Tuning a nanobody against a ribonuclease HI family protein

The starting design is a nanobody (VHH) of 114 residues, modelled against a strand-and-helix surface of a ribonuclease HI family protein from a candidate division WOR-3 bacterium. The structures and binding effects described here are all computed, and experiments might show something different.

Target sequence: MRKCELYIDGSSRGNPGEAGCGFVIYSEGKKLLEKSIYLGVKTNNEAEYFGLIEALKAAREVGCEEIMVYSDSELLVNQINGVYKVRALNLKPLRDEALSLLKFFKKWQITHINREQNFETDFLAKKVSKEGKDGKE

Starting nanobody: QVQLVETGGGLVQPGGSLRLSCTASGFTFRPPTRTWYRQAPGKQRELVAVIAPDGSGANYTDSVRGRFTISRDNTKNMVYLQMNSLKPEDTAVYYCNVAGSDSWGQGTQVTVSS

A model of the two together, with the target as the first chain:
């Protein structure tokens, strides 16, 4: 049974603005993969949700069965956990997609962490939002 | 429930060195991102250093960069803070933390004074 830890983040240069997301997946104390994705023009909250969605897709592909997701977005964490209602028309479909992806895992948890504790994904997301395109090193 | 114990503090002269240790237990998942914070009298708790779950990367607050080194031993669930070239302004109670945990230990006092 593979347990994985997912770190996610999104960044937008403006709200909305040029945006990117990033994630890092760990299992057994080892980094399995990291990725950053250019999103075009998005709000901060949209970029955070895309980070989650892409991380969940990748986690499924690498065979994660139980997951712990770490996010520095209190809004995202509370919306996924059902503590906050989702009223924004642009966030509802993203929340629904994320919840649908979470159902593939035998167990999942999502919890808030401080931005400093999310430094790897913060870097990944800001890099692509600043550069404006995937594929640059 | 995550439990944290900090050790290694003490009284040192300016320019001296100390090595702090943190044990952590009660994890459900493999050890996540680990951090050191410090709190000086009358000040808010501040970040000192952070290290990635596999130890491959670390970051530091500017005032300690180049003097402090965070490291971890995942086989023992330990995290360390090597503090060199200590200054009086490093005087504080030092705390370790585990990402996603609200738990705090008692901390370990570091006092830098001639």
């Amino acid at each position: 049974m593979r347990k994985c830890e997912l770190y996610i983040d999104g960044s937008s240069r403006g709200n909305p603005g040029e945006a990117g997301c990033g994630f890092v997946i760990y299992s057994e104390g080892k980094k399995l993969l990291e990725k950053s994705i250019y999103l075009g023009v998005k709000t901060n909250n949209e970029a955070e949700y895309f980070g989650l969605i892409e991380a969940l897709k990748a986690a499924r592909e690498v065979g994660c069965e139980e997951i712990m997701v770490y996010s520095d977005s209190e809004l995202l964490v509370n919306q996924i956990n059902g503590v906050y209602k989702v009223r924004a028309l642009n966030l509802k479909p993203l929340r629904d997609e994320a919840l649908s992806l979470l159902k593939f895992f035998k167990k999942w948890q999502i919890t808030h962490i401080n931005r400093e504790q999310n430094f790897e994904t913060d870097f990944l997301a800001k890099k692509v939002s600043k550069e404006g395109k995937d594929g640059k090193e | 429930q995550v439990q944290l114990v900090e050790t290694g503090g003490g009284l040192v002269q300016p320019g001296g060195s100390l090595r702090l240790s943190c044990t952590a237990s009660g994890f459900t998942f493999r050890p996540p991102t680990r951090t050191w914070y410090r709190q000086a009298p009358g000040k808010q708790r501040e970040l000192v250093a952070v290290i990635a779950p596999d130890g491959s990367g670390a970051n530091y607050t500017d005032s300690v960069r180049g003097r402090f080194t965070i490291s971890r031993d995942n086989t023992k669930n330990m995290v360390y803070l090597q503090m060199n070239s200590l200054k009086p302004e490093d005087t504080a109670v030092y705390y370790c933390n585990v990402a996603g945990s609200d738990s705090w230990g008692q901390g370990t006092q570091v006092t830098v004074s001639s």

Numbering runs sequentially along each chain, without an antibody scheme. The binder's CDR1 lies along the target's strands, making backbone hydrogen bonds to Lys3, Glu5 and Tyr7. CDR2 meets target Tyr7, Tyr26 and Phe119, CDR3 reaches Gln117, and the framework touches Asn114 and Glu116. Every mutation is in the binder, and each mutant is built on the running best and compared with it.

1. What does R30K + A99W do? In CDR1, Arg30 contacts target Glu28 and hydrogen-bonds to Glu5 through its backbone, while Ala99 in CDR3 rests against target Gln117. Prediction: the modelled interface deteriorates sharply. The mutant has no reliable placement on the target. Lysine keeps the charge, so the bulky tryptophan is the likelier cause, though the pair cannot be separated.

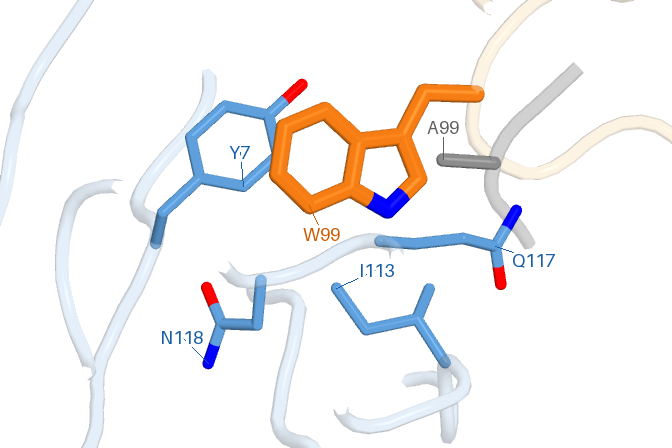
A99W near target Tyr7, Ile113, Gln117 and Asn118, with the old side chain gray, the new one orange and target residues blue. These views use one predicted model apiece and draw its polar contacts as dashes; the discussion ignores those that don't recur across predictions.

2. How does N97Y + A99V fare? Both positions are in CDR3, where Asn97 hydrogen-bonds to target Gln117 and Ala99 touches it. Prediction: this is a far poorer predicted binder, again without a dependable binding position. Both side chains grow, which may crowd Gln117. The starting design remains the running best.

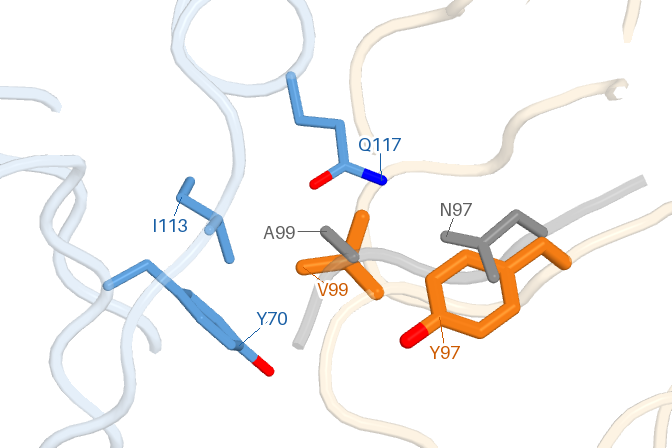
N97Y + A99V beside target Tyr70, Ile113 and Gln117.

3. What about R30T + A52T? Arg30 meets target Glu5 and Glu28, and Ala52 in CDR2 only brushes target Tyr26, Phe119 and Glu120. Prediction: the modelled interface improves, giving a new running best. Thr30 keeps the old contacts and adds hydrogen bonds to Glu5 and the backbone of Glu28. Thr52 settles against Phe119 and Glu120, binder Asn59 now reaches Phe119, and Ala99 slips away from Gln117. Either the extra hydrogen bonding or the fuller packing could be responsible.

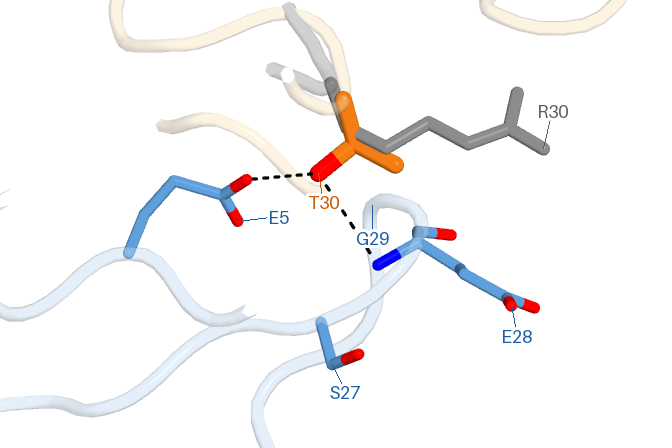
R30T with target Glu5, Ser27, Glu28 and Gly29.

4. What follows from T35Y + D54K? In the running best, Thr35 in CDR1 hydrogen-bonds to target Gln117, and Asp54 in CDR2 lies against target Tyr26. Prediction: the pair is predicted to diminish binding greatly, and no trustworthy complex emerges. Tyrosine may be too large beside Gln117, or the charge reversal may be unwelcome near target Lys30 and Lys31.

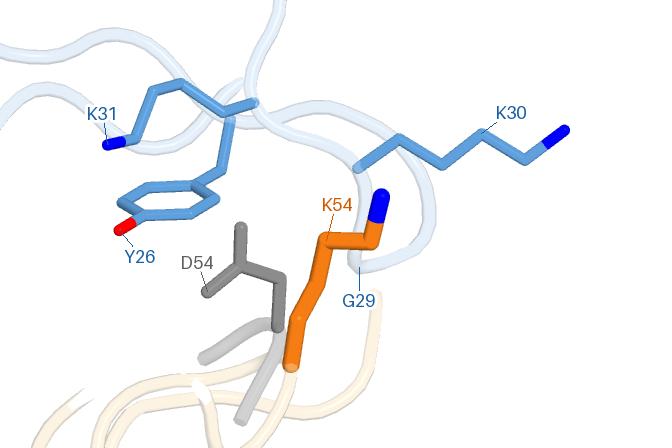
D54K with target Tyr26, Gly29, Lys30 and Lys31.

5. How does T33H compare? Thr33 in CDR1 touches target Tyr7 and Gln117, hydrogen-bonding to Tyr7 through both backbone and side chain. Prediction: the mutant is a much poorer predicted binder. His33 still hydrogen-bonds to Tyr7 and also reaches Phe119, while Ala99 regains Gln117, but the backbone bond to Tyr7 disappears. The ring probably pushes the loop out of position.

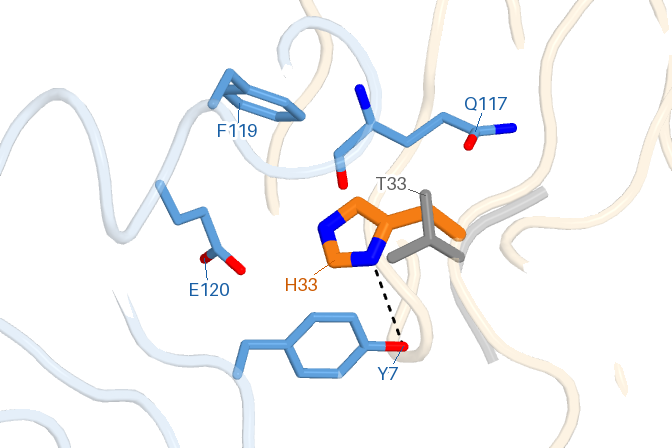
T33H among target Tyr7, Gln117, Phe119 and Glu120.

6. What happens with G100K? Gly100 in CDR3 only grazes target Tyr70, Thr111, His112 and Ile113. Prediction: the modelled interface deteriorates. Lys100 contacts Thr111, but binder Thr33 loses its packing against Tyr7 and framework Tyr37 loses its hydrogen bond to Asn114. Making room for the lysine seems to shift the binder.

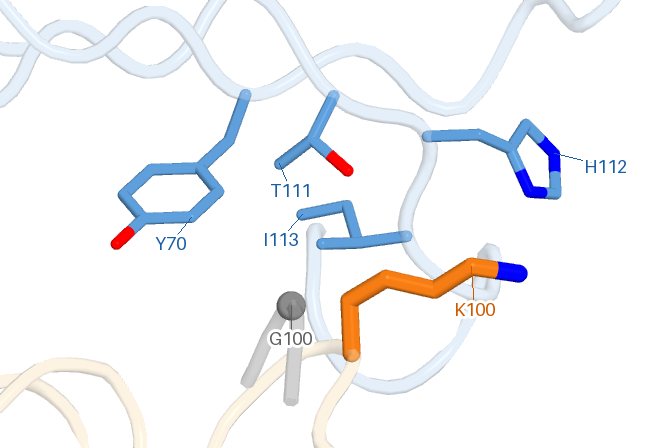
G100K beside target Tyr70, Thr111, His112 and Ile113.

7. What is the effect of G57R? Gly57 in CDR2 makes only faint contact with target Phe119. Prediction: the mutation is predicted to boost binding and joins the running best. Arg57 forms salt bridges with target Glu34 and Glu120 and lies against Phe119 and Glu120. These gains apparently outweigh repulsion from the target's nearby Lys31.

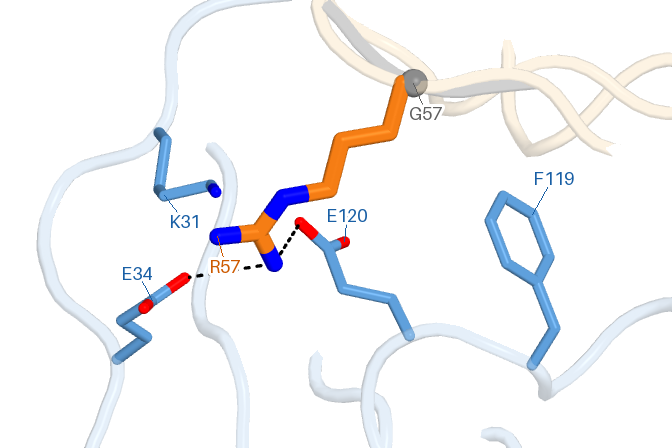
G57R with target Lys31, Glu34, Phe119 and Glu120.

8. Where does F29S + G100S lead? Phe29 in CDR1 rests on target Lys3 and Glu66, and Gly100 sits loosely near target Tyr70. Prediction: the result is a far poorer predicted binder. Ser29 hardly reaches Lys3 and Glu5, Ser100 contacts Tyr70, and binder Asn97 loses its bond to Gln117. Losing the ring's broad contact is a plausible cause, but replacing Gly100 may also contribute, as in mutant 6.

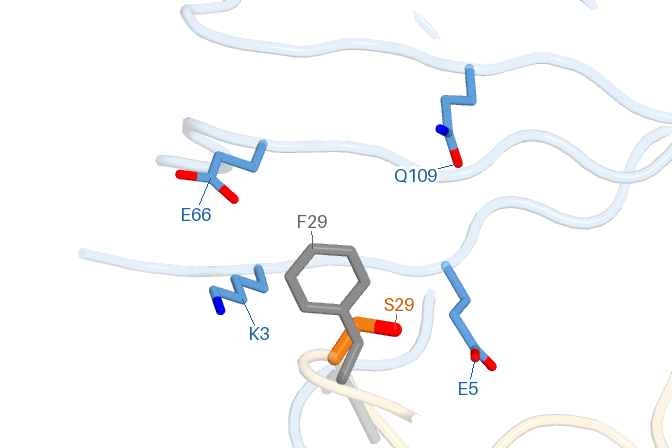
F29S near target Lys3, Glu5, Glu66 and Gln109.

9. What does T33I do? Thr33 touches target Tyr7 and Gln117, and its hydroxyl and backbone both bond to Tyr7. Prediction: the modelled interface is about as good as before, so threonine stays. Ile33 gives up the side-chain hydrogen bond but keeps the backbone bond and the packing. Taken with the histidine result, this suggests that branched shape and backbone position matter more than the hydroxyl.

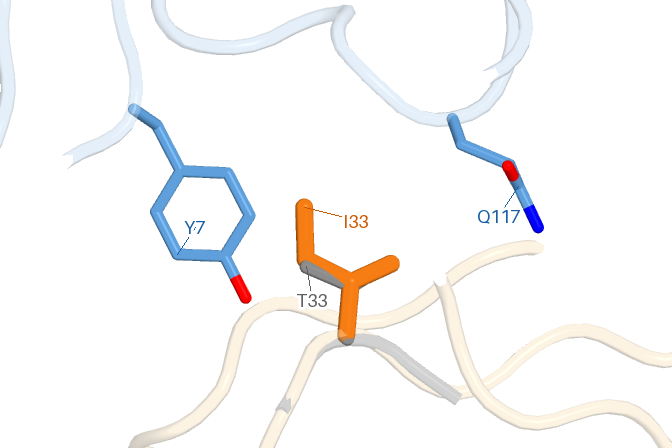
T33I against target Tyr7 and Gln117.

10. How does P32G + N59Y turn out? Pro32 in CDR1 contacts target Tyr70, and Asn59 in CDR2 contacts target Phe119. Prediction: this is a better predicted binder, and both mutations are carried forward. Gly32 only skims Glu5 and Tyr7, whereas Tyr59 covers Glu116 as well as Phe119. Binder Val50 gains contact with Gln117, and Asn97 loses its bond there. The larger aromatic surface may help, as may a more flexible CDR1, but neither change is tested alone.

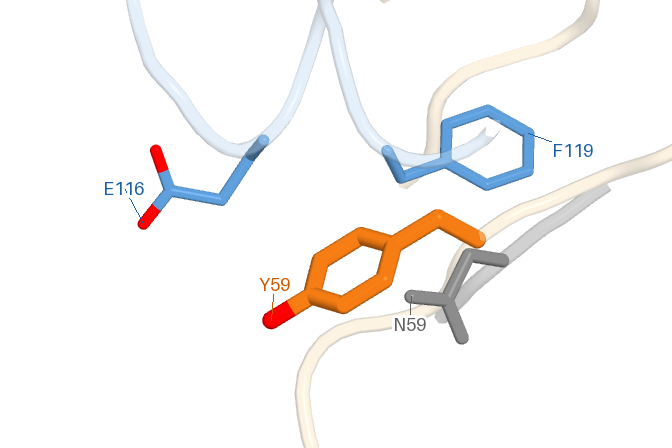
N59Y against target Glu116 and Phe119.

11. What about S56G? Ser56 in CDR2 lies at the fringe, just within reach of target Lys31 and Glu120. Prediction: computed binding is essentially unchanged, and the running best stands. Gly56 makes no lasting contact, and the serine probably contributes little either.

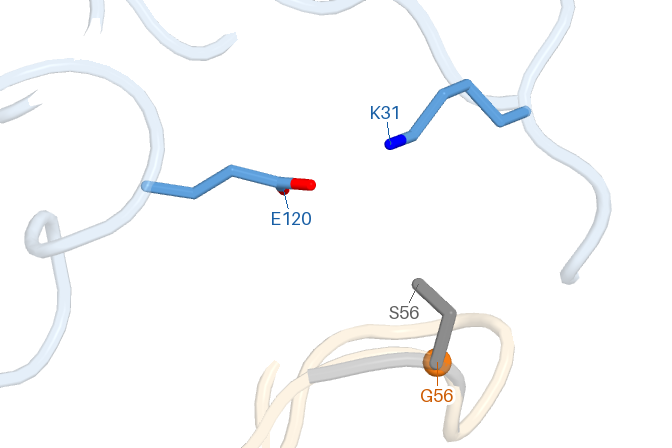
S56G near target Lys31 and Glu120.

12. How does A99N fare? In the running best, Ala99 is only loosely in touch with target Tyr70, Ile113 and Gln117. Prediction: the mutation is predicted to diminish binding. Asn99 hydrogen-bonds to Tyr7 and contacts Tyr70 and Ile113, so the contacts alone do not explain the loss. Together with mutants 1 and 2, it hints that this site has little room beyond alanine.

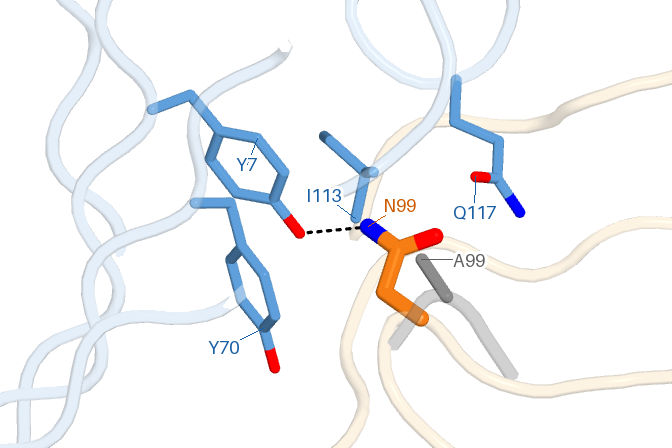
A99N among target Tyr7, Tyr70, Ile113 and Gln117.

13. What comes of T52K + S56T? Thr52 sits against target Phe119 and Glu120, and Ser56 is marginally near target Lys31 and Glu120. Prediction: the modelled interface holds level, and neither mutation is kept. Lys52 retains the packing, adds Tyr26 and bonds to the backbone of Gln117, while Thr56 has no stable partner. Binder Tyr37 bonds to Gln117 and the Asp54 backbone to that of Gly29, but Arg57 loses its packing on Glu120. Gains and losses may cancel.

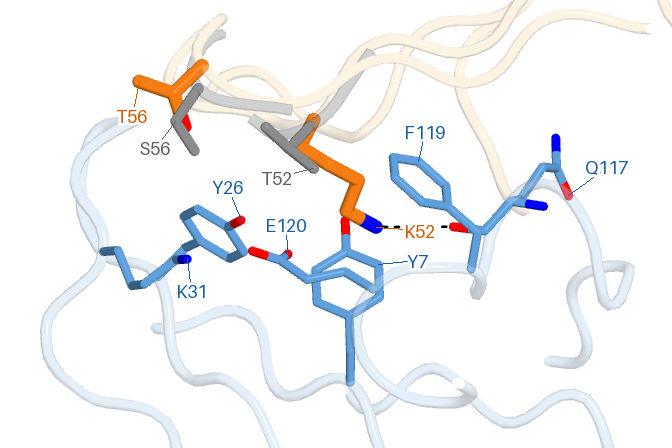
T52K + S56T with target Tyr7, Tyr26, Lys31, Gln117, Phe119 and Glu120.

14. What does R57K change? Arg57 bridges target Glu34 and Glu120 and lies on Phe119, close to Lys31. Prediction: the mutant is a comparable predicted binder, and arginine stays. Lys57 keeps the packing and the Glu120 salt bridge but not the one to Glu34. Elsewhere, the backbone of binder Gly32 bonds to Glu5, and Tyr37 bonds to Gln117. A long, positive side chain of either kind seems sufficient.

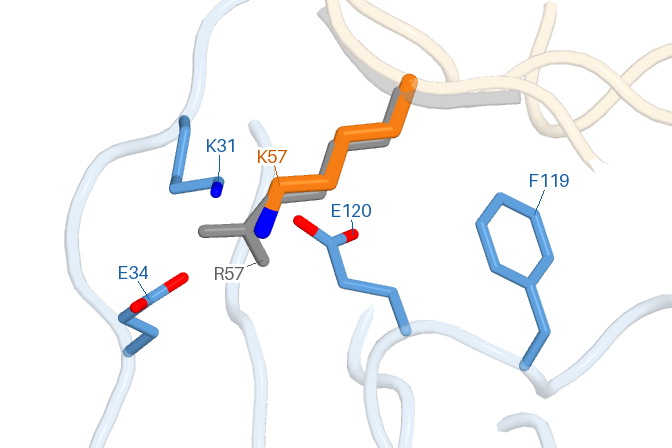
R57K with target Lys31, Glu34, Phe119 and Glu120.

15. How does T30N + S56G compare? By now Thr30 simply rests against target Glu28, and Ser56 remains at the edge of the interface. Prediction: there is no clear change in modelled binding, so the running best carries on. Asn30 keeps the Glu28 contact and Gly56 has no consistent one. Since S56G is neutral alone, asparagine appears to be a fair substitute at position 30.

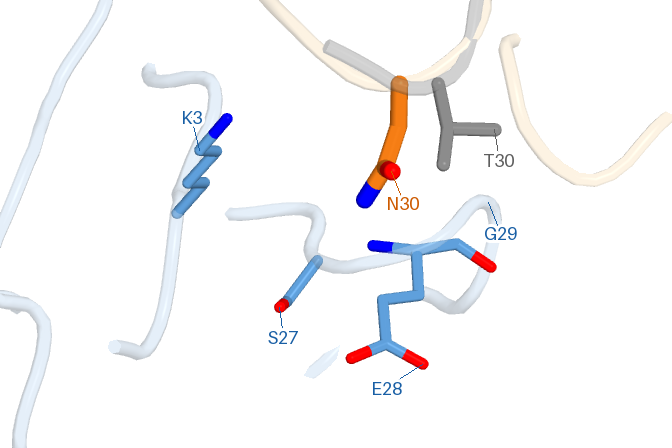
T30N near target Lys3, Ser27, Glu28 and Gly29.

16. What happens with R57W? Arg57 combines packing on target Phe119 with salt bridges to Glu34 and Glu120. Prediction: the modelled interface deteriorates. Trp57 contacts Phe119, Glu120 and also Phe123, but cannot form a salt bridge. Given that lysine is tolerated, positive charge seems worth more here than extra aromatic surface.

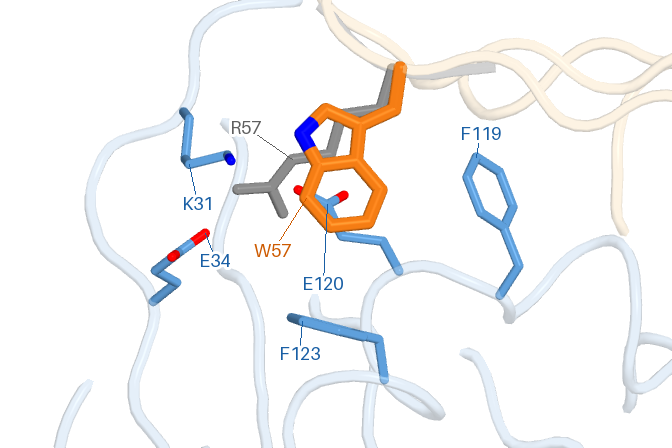
R57W with target Lys31, Glu34, Phe119, Glu120 and Phe123.

17. What is the effect of G32Y? Gly32 has only a light touch on target Glu5 and Tyr7. Prediction: the mutation is predicted to diminish binding severely. Tyr32 presses against Glu5 and Tyr70, and binder Thr35 loses its hydrogen bond to Gln117. A site that accepts proline or glycine may be unable to hold so large a ring without displacing CDR1.

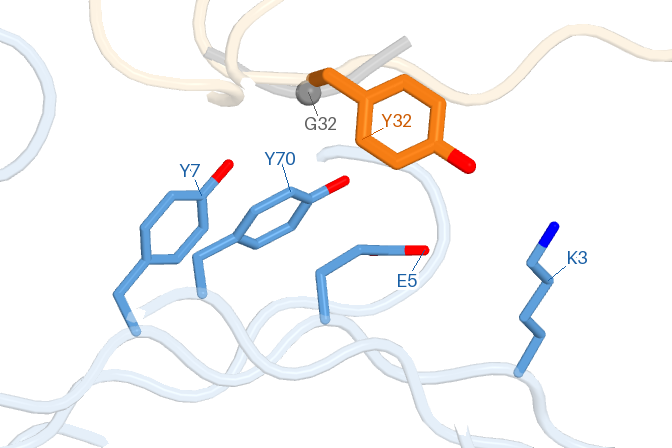
G32Y beside target Lys3, Glu5, Tyr7 and Tyr70.

18. What about T30N + T33V? Thr30 touches target Glu28, while Thr33 bonds to target Tyr7 and lies against it and Gln117. Prediction: computed binding stays about the same, and the mutant is not adopted. Asn30 holds Glu28. Val33, like isoleucine, loses the side-chain bond but preserves the backbone bond and the packing, again suggesting that the hydroxyl is dispensable.

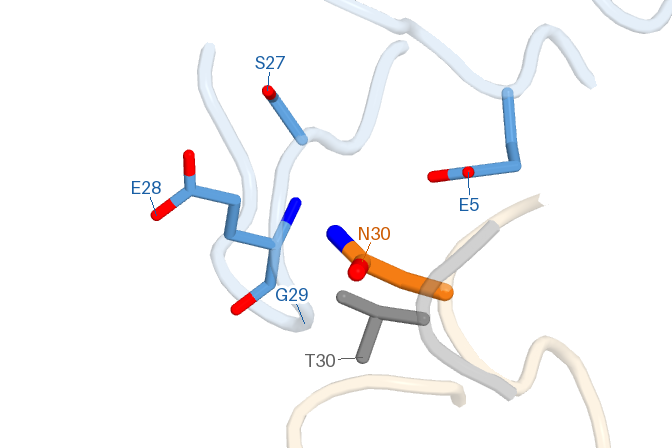
T30N with target Glu5, Ser27, Glu28 and Gly29.

The overall best is mutant 10, which carries R30T + P32G + A52T + G57R + N59Y. It is a far better predicted binder than the starting design, and its interface is modelled with confidence.

Final nanobody: QVQLVETGGGLVQPGGSLRLSCTASGFTFTPGTRTWYRQAPGKQRELVAVITPDGSRAYYTDSVRGRFTISRDNTKNMVYLQMNSLKPEDTAVYYCNVAGSDSWGQGTQVTVSS

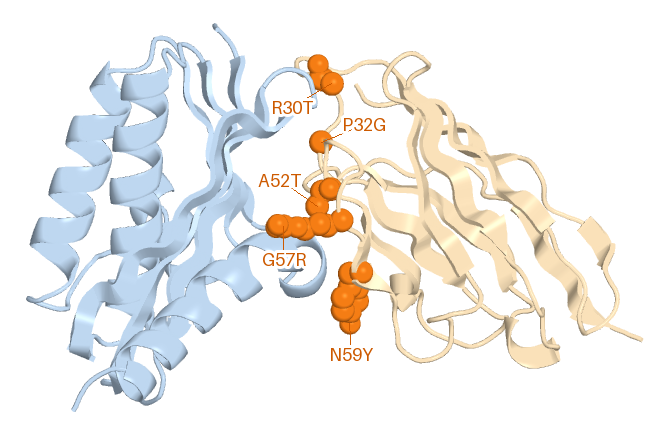
The final complex, with the target pale blue, the binder pale orange and side chains that differ from the start as orange spheres.

Against this target, the predictions favor a CDR1 that stays close to the strands, with backbone hydrogen bonds from binder Thr28 to Lys3 and from Thr33 to Tyr7. Phe29 covers target Lys3, Glu66, Ile67 and Met68 and is best retained. Position 30 suits threonine or asparagine, position 32 a small residue, and position 33 a branched threonine, valine or isoleucine. Binder Thr35, Tyr37 and Leu47 hold target Gln117, Asn114 and Glu116, respectively.

In CDR2, the predictions favor surrounding target Phe119 with Val50, Thr52 and Tyr59, keeping Pro53 and Asp54 against Tyr26, and placing arginine or lysine at position 57 to pair with Glu120. Position 56 is indifferent among the small residues tried. The changes to avoid are bulky rings at 32 or 33, tryptophan at 57, and larger replacements for Ala99 or Gly100. F29S, T35Y, D54K and N97Y also warrant caution, although each is seen only alongside another mutation.